# Fitting a minibinder to an Ig-like domain protein

The target was a FlgD/Vpr Ig-like domain-containing protein from a candidate division KSB1 bacterium, possibly just one domain of the full protein.

Target sequence: MLVTQTLIDSVSAFLDSLGSAASDSLRDALNVELARLGSLQQLVGLSVAEAAEMALGNQTSIDDTRLAKPQEFVLKQNYPNPFNPATEIRYHLPQTTQVELTIFDIQGRKIRTLVQGLQVAGEKTIVWDGADDHNRGAPSGIYFCRLSAGAFQETKKMILMR

Starting minibinder, 86 residues: GKEEYLEFFKELAEEAKEEGLDLGGEDLDEFMESFDEFDEEFEEDMELILEYFLPQILKFFIKNGKSPEEFAKYAEKILEFRKKQQ

The predicted pose of the binder on its target:
């Protein structure tokens, strides 16, 4: 169970407890945030086939072939973002590949190398604890996570908010 | 603009700290130097920061048994500021 589901449940209970004490505007805004959080949790928990069935309504034959899996390199947006001080970075390798996963600051200076070496195909999850290569806490600000995997290169912006 | 966001973040962080909640942002002036208000992503970044505060405040209020009216006060402040920046 994700941490966001626990928060969603708490916000829902809190809204219920507010009754008429909360303005309609506040209720609408919090319900939008709850829906946003719930949608993210649903996407993480769904398989490709389940998501396709929900989107299409009566798709029946997609299961005859096989479920589509990511067959390409992917660097996902870190989560949480903003973060303090740890965040999770996920990426996908369709094949065994030489990988470098590196954190840079806004000036392009290397802050931390998280991964360097040959990695087998699959989904990867790496935690950045917000520390540089000298185990010092990086200051609050914008950082960039870059994945280099063979010819593939992609960068995601991250916001550290200590 | 950038100055308005910085002032709001400082105010919010100070108020929360008086309640015993540390929202982070050890040095908000230095933090905001990372952002360029003329970047196309600036407003999206500020929105992400504003949205970060609500779950933190709510989690704190639930843990400490604080009143729903106090949470509503913070939430309405954030939502009202957000509307002003449109």
């Amino acid at each position: 169970m994700l941490v966001t589901q626990t928060l969603i449940d708490s916000v829902s209970a809190f809204l219920d407890s507010l009754g008429s004490a909360a303005s309609d505007s506040l209720r609408d805004a919090l319900n939008v945030e709850l829906a946003r959080l719930g949608s993210l949790q649903q996407l993480v928990g769904l398989s490709v086939a389940e998501a396709a069935e929900m989107a299409l309504g009566n798709q029946t034959s997609i299961d005859d072939t096989r479920l589509a899996k990511p067959q390409e390199f992917v660097l996902k947006q870190n989560y949480p973002n903003p973060f303090n001080p740890a965040t999770e970075i996920r990426y996908h390798l369709p094949q065994t590949t030489q990988v470098e996963l590196t954190i840079f600051d806004i000036q392009g200076r290397k802050i931390r190398t998280l991964v360097q070496g040959l990695q087998v195909a699959g989904e990867k999850t790496i935690v950045w604890d917000g520390a540089d290569d000298h185990n010092r806490g990086a200051p609050s600000g914008i950082y960039f996570c870059r994945l280099s995997a063979g010819a593939f290169q992609e960068t995601k912006k991250m916001i550290l908010m200590r | 603009g950038k100055e308005e966001y910085l002032e709001f973040f400082k105010e919010l962080a100070e108020e929360a700290k008086e309640e015993g909640l540390d929202l982070g942002g050890e040095d908000l002036d230095e933090f905001m130097e990372s952002f360029d208000e003329f970047d196309e992503e600036f407003e999206e970044d500020m929105e992400l920061i504003l949205e970060y505060f609500l779950p933190q405040i709510l989690k704190f209020f639930i843990k400490n048994g604080k009143s729903p009216e106090e949470f509503a006060k913070y939430a309405e402040k954030i939502l009202e500021f957000r509307k002003k920046q449109q």

The target's site combined helices (L7, F14, L18, L26, L30, E33), strands (G141, I142, K157, I159) and loops (P82, P139, S140, M161, R162). Every structure and binding effect described here was computed, and none was measured.

Swaps always name binder residues. Each mutant was built on and compared with the parent sequence, the best design up to that point.

## 1. F31L/P55A

Binder F31, in helix 2, lay against target S140, G141, I159 and M161, while P55 in helix 3 had no lasting contact. The pair was predicted to strengthen binding and became the parent sequence.

In a shifted pose, L31 kept target S140 and M161, and binder D27 and S34 gained hydrogen bonds to target S140 and the I142 backbone. A55 made no steady contact. Leucine may have let helix 2 settle, or losing proline may have steadied helix 3.

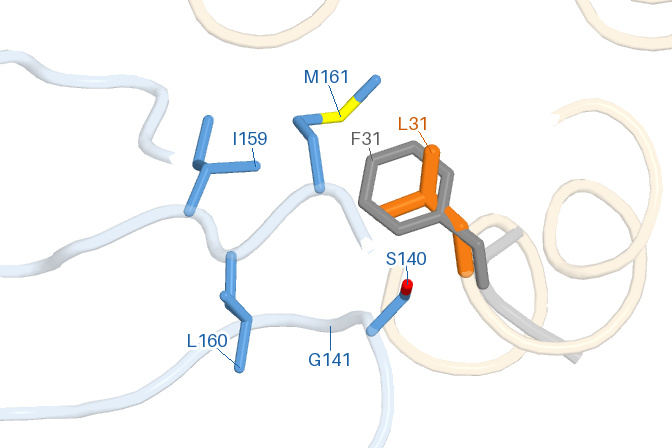
F31L near target S140, G141, I159 and M161, with the old binder overlaid on the new pose, the old side chain gray, the new one orange and target residues blue. Throughout, dashed lines are the polar contacts of just the one model drawn; the text goes by what most predictions agree on, which may be fewer bonds.

## 2. D45Y/Y52S

In helix 3, binder D45 formed a salt bridge with target K157 and touched I159, while Y52 rested on target P82 and M161. Computed binding went down sharply.

The mutant could not be placed reliably, leaving its contacts unknown. Removing both a charge and an aromatic ring plausibly cost too much.

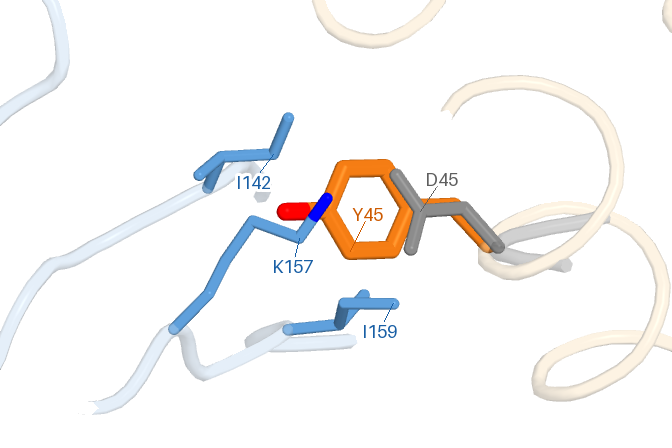
D45Y, overlaid on the parent's pose, beside target I142, K157 and I159.

## 3. L54E/L58K

Binder L54 touched target F14, and L58 touched target L7 and L30. Giving these helix 3 positions charges left predicted binding about the same.

The pose moved, and neither new side chain held a contact. These leucines were apparently dispensable, although the contacts did not show why.

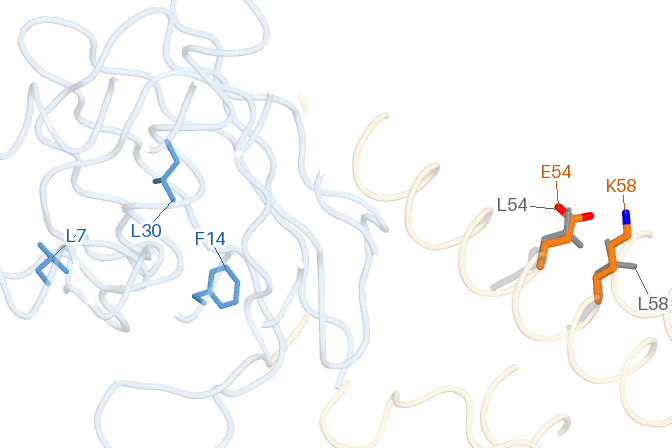
L54E and L58K with target L7, F14 and L30.

## 4. E51F/L79F

Binder E51, in helix 3, hydrogen-bonded to target S23 and leaned on L26. In helix 4, L79 only grazed target S17. The calculation had no real preference between mutant and parent.

After a pose shift, F51 met target L26 and L30, and F79 met target F14. New hydrophobic packing may have offset the lost hydrogen bonding.

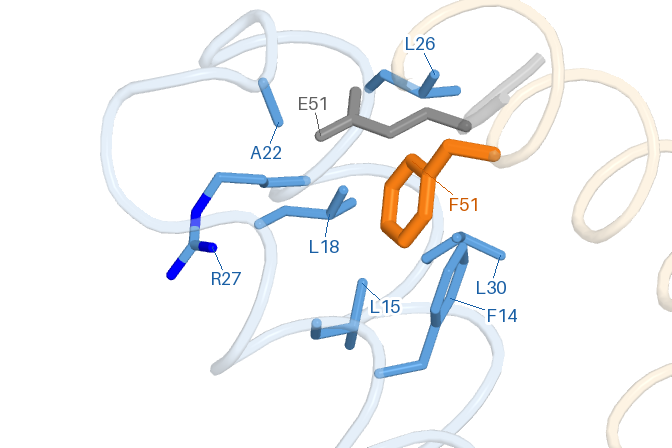
E51F among target F14, L18, L26 and L30.

## 5. L31K/E47Y

Binder L31 sat on target S140 and M161, whereas E47 in helix 3 had no regular partner. This mutant was predicted to bind worse.

K31 kept target S140 and hydrogen-bonded to the R162 backbone but left M161. Binder D27 lost its bond to target S140, and Y47 found no partner. A charged side chain was probably a poor substitute for leucine beside methionine.

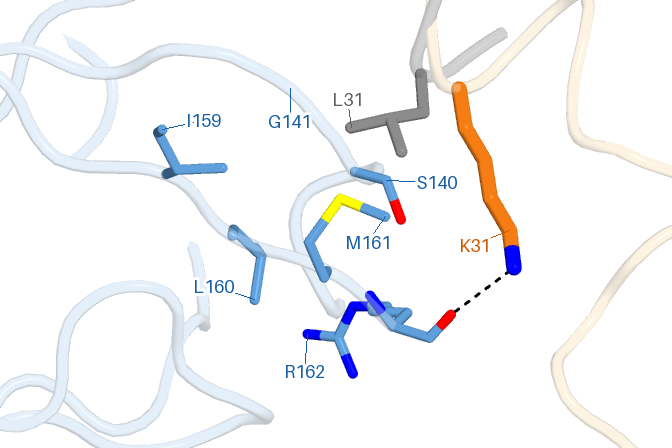
L31K beside target S140, M161 and R162.

## 6. F35Y/E51L

Binder F35, in a loop, covered target I142 and I159, and E51 engaged target S23 and L26. The calculation strongly disfavored the pair.

Y35 retained only I142, and L51 had no stable contact. As the pose changed, binder L31 left target S140 and M161. Tyrosine's hydroxyl may have suited the isoleucine patch poorly, though E51L could have contributed.

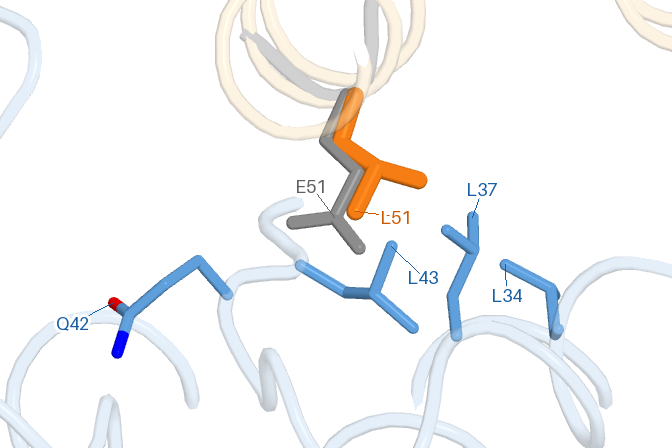
E51L near target L34, L37, Q42 and L43, with the old binder overlaid on the new pose.

## 7. F35L/R82Q

This mutant replaced binder F35, on target I142 and I159, and helix 4's R82, which just brushed target L18. Computed binding went down.

L35 scarcely reached I142, and Q82 made no steady contact. Binder F38 picked up target I142, but leucine seemed too small to replace the ring across both isoleucines.

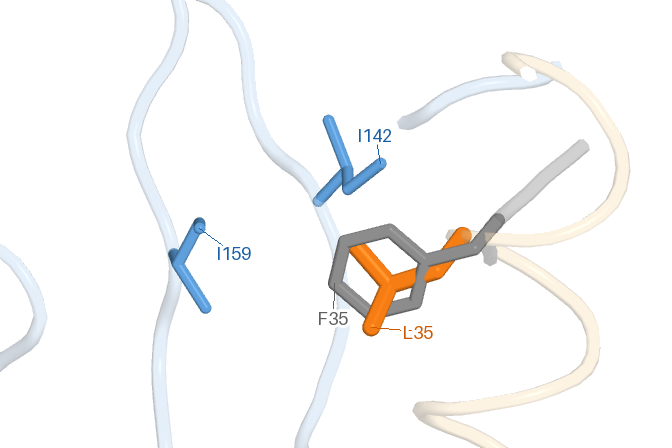
F35L with target I142 and I159.

## 8. I49T/K59R

In helix 3, binder I49 pressed against target M161, while K59 had no consistent contact. The swaps were predicted to weaken binding.

In an altered pose, T49 still touched M161. R59 formed a salt bridge with target E33 but also approached the positive R36. That repulsion, or threonine's smaller, more polar surface, could explain the decline.

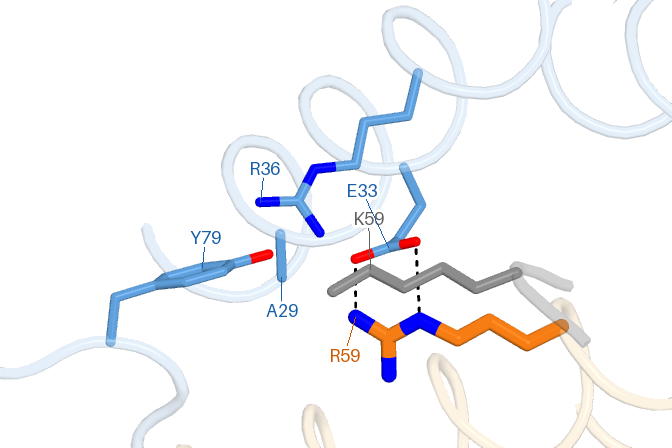
K59R near target A29, E33, R36 and Y79.

## 9. F53V/L79F

Binder F53, in helix 3, lay on target M161, and L79 skimmed target S17. Computed binding was essentially unchanged.

With the binder repositioned, V53 hardly reached M161, while F79 spread across target L26, A29, L30 and E33. A gain at one position may have balanced a loss at the other.

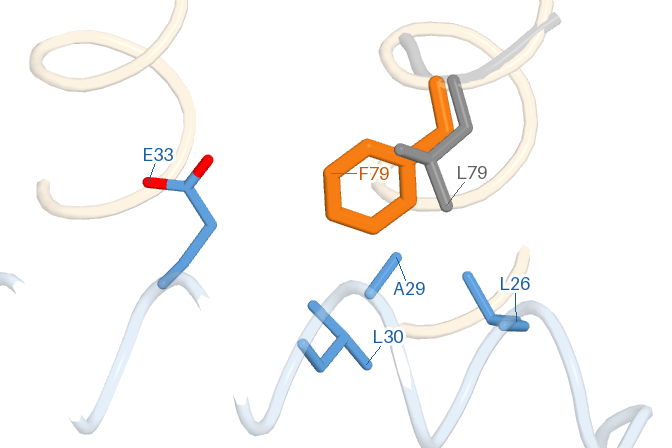
L79F against target L26, A29, L30 and E33, with the old binder overlaid on the new pose.

## 10. F35L/L58Y

Binder F35 spanned target I142 and I159, and L58 contacted target L7 and L30. The mutant was disfavored by the calculation.

The pose shifted, leaving L35 with only I142 and Y58 with only L30. Binder S34 also lost its bond to the target I142 backbone. Since L58 had tolerated lysine in mutant 3, F35L was the likelier cause.

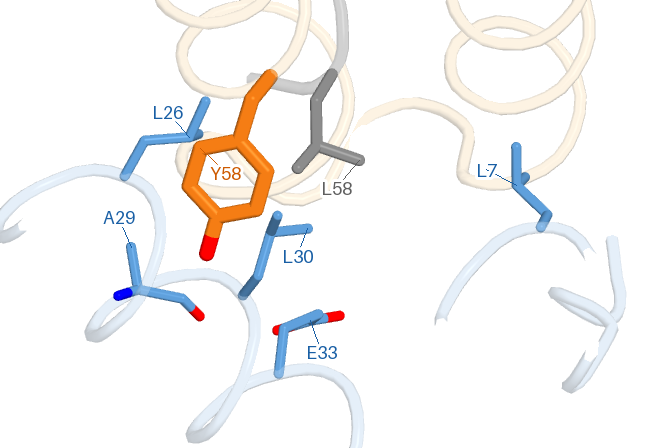
L58Y with target L7, L26, L30 and E33.

## 11. G24S/D45N

Binder G24, in a loop, made glancing contact with target R162, while D45 paired with target K157 and touched I159. This mutant was predicted to bind much worse.

S24 hydrogen-bonded to the backbone of target M161 and R162 in a changed pose. N45 kept I159 but lost the salt bridge. Asparagine is close to aspartate in shape, which pointed to the missing charge, although losing a flexible glycine may also have mattered.

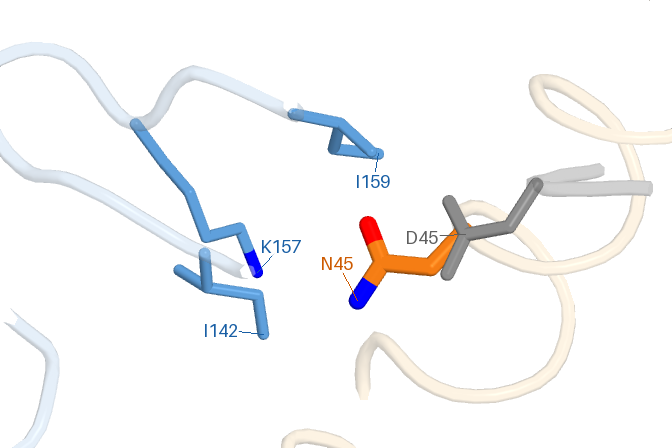
D45N beside target I142, K157 and I159.

## 12. D45Y/R82M

Here binder D45, the partner of target K157 and I159, changed along with R82, at the edge of target L18. Computed binding fell steeply.

Y45 lay on target I142 and I159, the pose moved, and binder F35 lost I159. M82 had no lasting contact. Extra hydrophobic packing apparently could not replace the salt bridge.

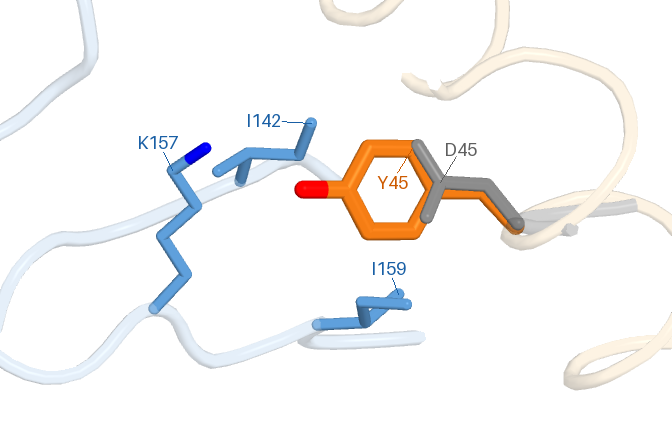
D45Y near target I142, K157 and I159, with the old binder overlaid on the new pose.

## 13. E51T/Y52N

Binder E51 hydrogen-bonded to target S23 and touched L26, and Y52 lay across target P82 and M161. Together the swaps were predicted to weaken binding.

T51 kept L26 but lost S23, while N52 retained tyrosine's partners. Because position 51 had given up S23 without a net penalty in mutant 4, the loss of the ring at 52 seemed the likelier reason.

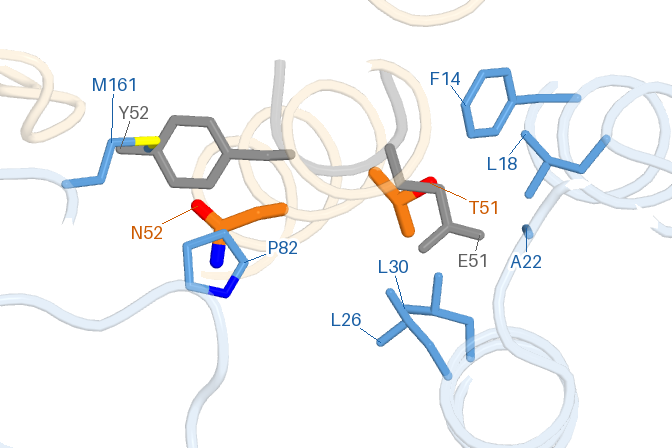
E51T and Y52N with target L26, L30, P82 and M161.

## 14. D27N/L79F

Binder D27, in helix 2, hydrogen-bonded to target S140, and L79 lightly touched target S17. Computed binding went up, and this mutant became the parent sequence.

In the new pose, N27 rested against target R162 and hydrogen-bonded to its backbone, while F79 settled on target L18 and L26. Asparagine can donate a hydrogen bond, and phenylalanine suits a leucine surface. L79F had brought no net gain with other partners, so it could not be credited alone.

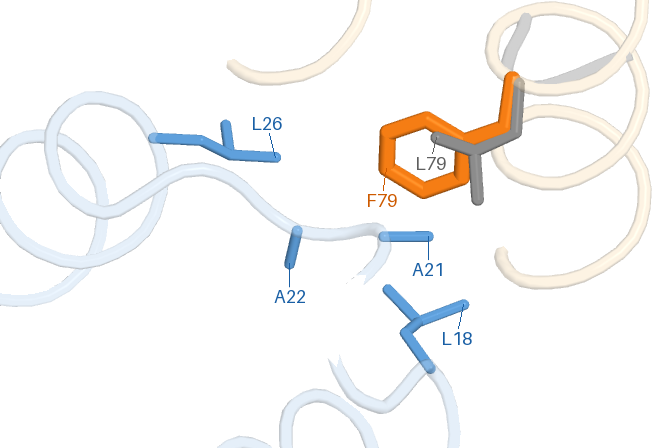
L79F beside target L18, A21, A22 and L26, with the old binder overlaid on the new pose.

## 15. D45P/A72G

Binder D45 contacted target K157 and I159, and A72 in helix 4 touched target F14. The calculation heavily disfavored this pair.

No dependable pose emerged. Proline removed the charge, and both proline and glycine tend to destabilize helices, so the fold may have suffered too.

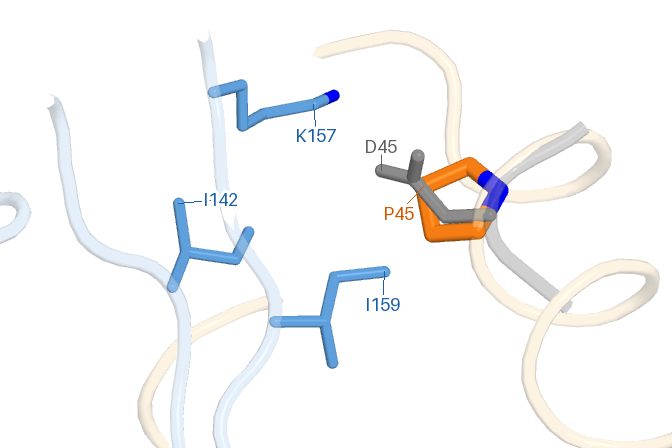
D45P, overlaid on the parent's pose, near target I142, K157 and I159.

## 16. E30W/L48M

Binder E30 in helix 2 touched target P139, and L48 in helix 3 touched target P82. The swaps were predicted to weaken binding greatly.

W30 took up target S140, G141 and M161, while M48 contacted target N81 and P82. Binder L31 lost S140 and M161, and N27 lost its bond to target R162. The bulky tryptophan probably crowded out its neighbors.

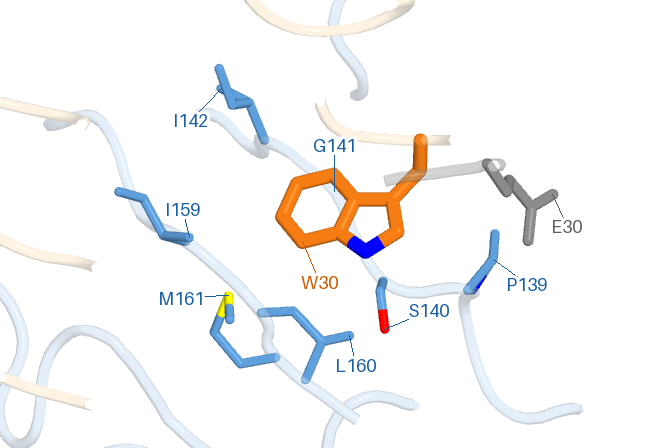
E30W beside target P139, S140, G141 and M161.

## What this target wants

The best design was mutant 14, carrying D27N/F31L/P55A/L79F. It had a confidently modelled interface and was predicted to bind far better than the start.

Final sequence: GKEEYLEFFKELAEEAKEEGLDLGGENLDELMESFDEFDEEFEEDMELILEYFLAQILKFFIKNGKSPEEFAKYAEKIFEFRKKQQ

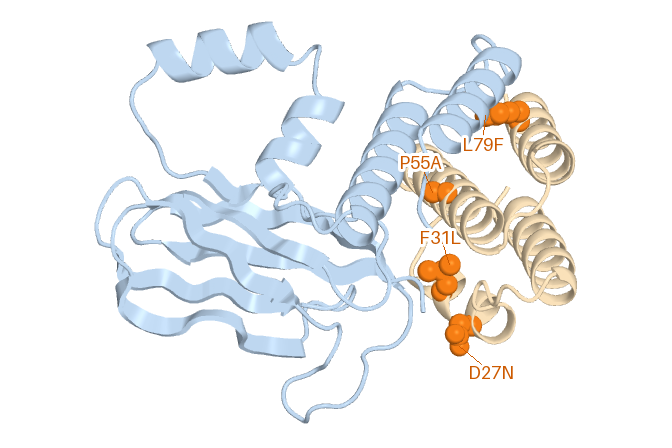
The final complex, with the target pale blue, the binder pale orange and side chains that differ from the start as orange spheres.

Swaps always came in pairs, so preferences at single positions are inferences. Most consistently, the predictions favored aspartate at binder position 45, which joined E41 in pairing with target K157, and phenylalanine at 35, over target I142 and I159. They also favored nonpolar cover for target M161 and P82, supplied by binder L31, L48, I49 and Y52.

Binder N27 against target R162, A55 within helix 3 and F79 on target L18 and L26 all belonged to favored pairs. Binder positions 54 and 58, facing the target's helices, appeared more forgiving.

The predictions argued against removing the charge at binder position 45, altering the ring at 35, putting lysine at 31 or small polar residues at 49 and 52, and crowding position 30 with tryptophan.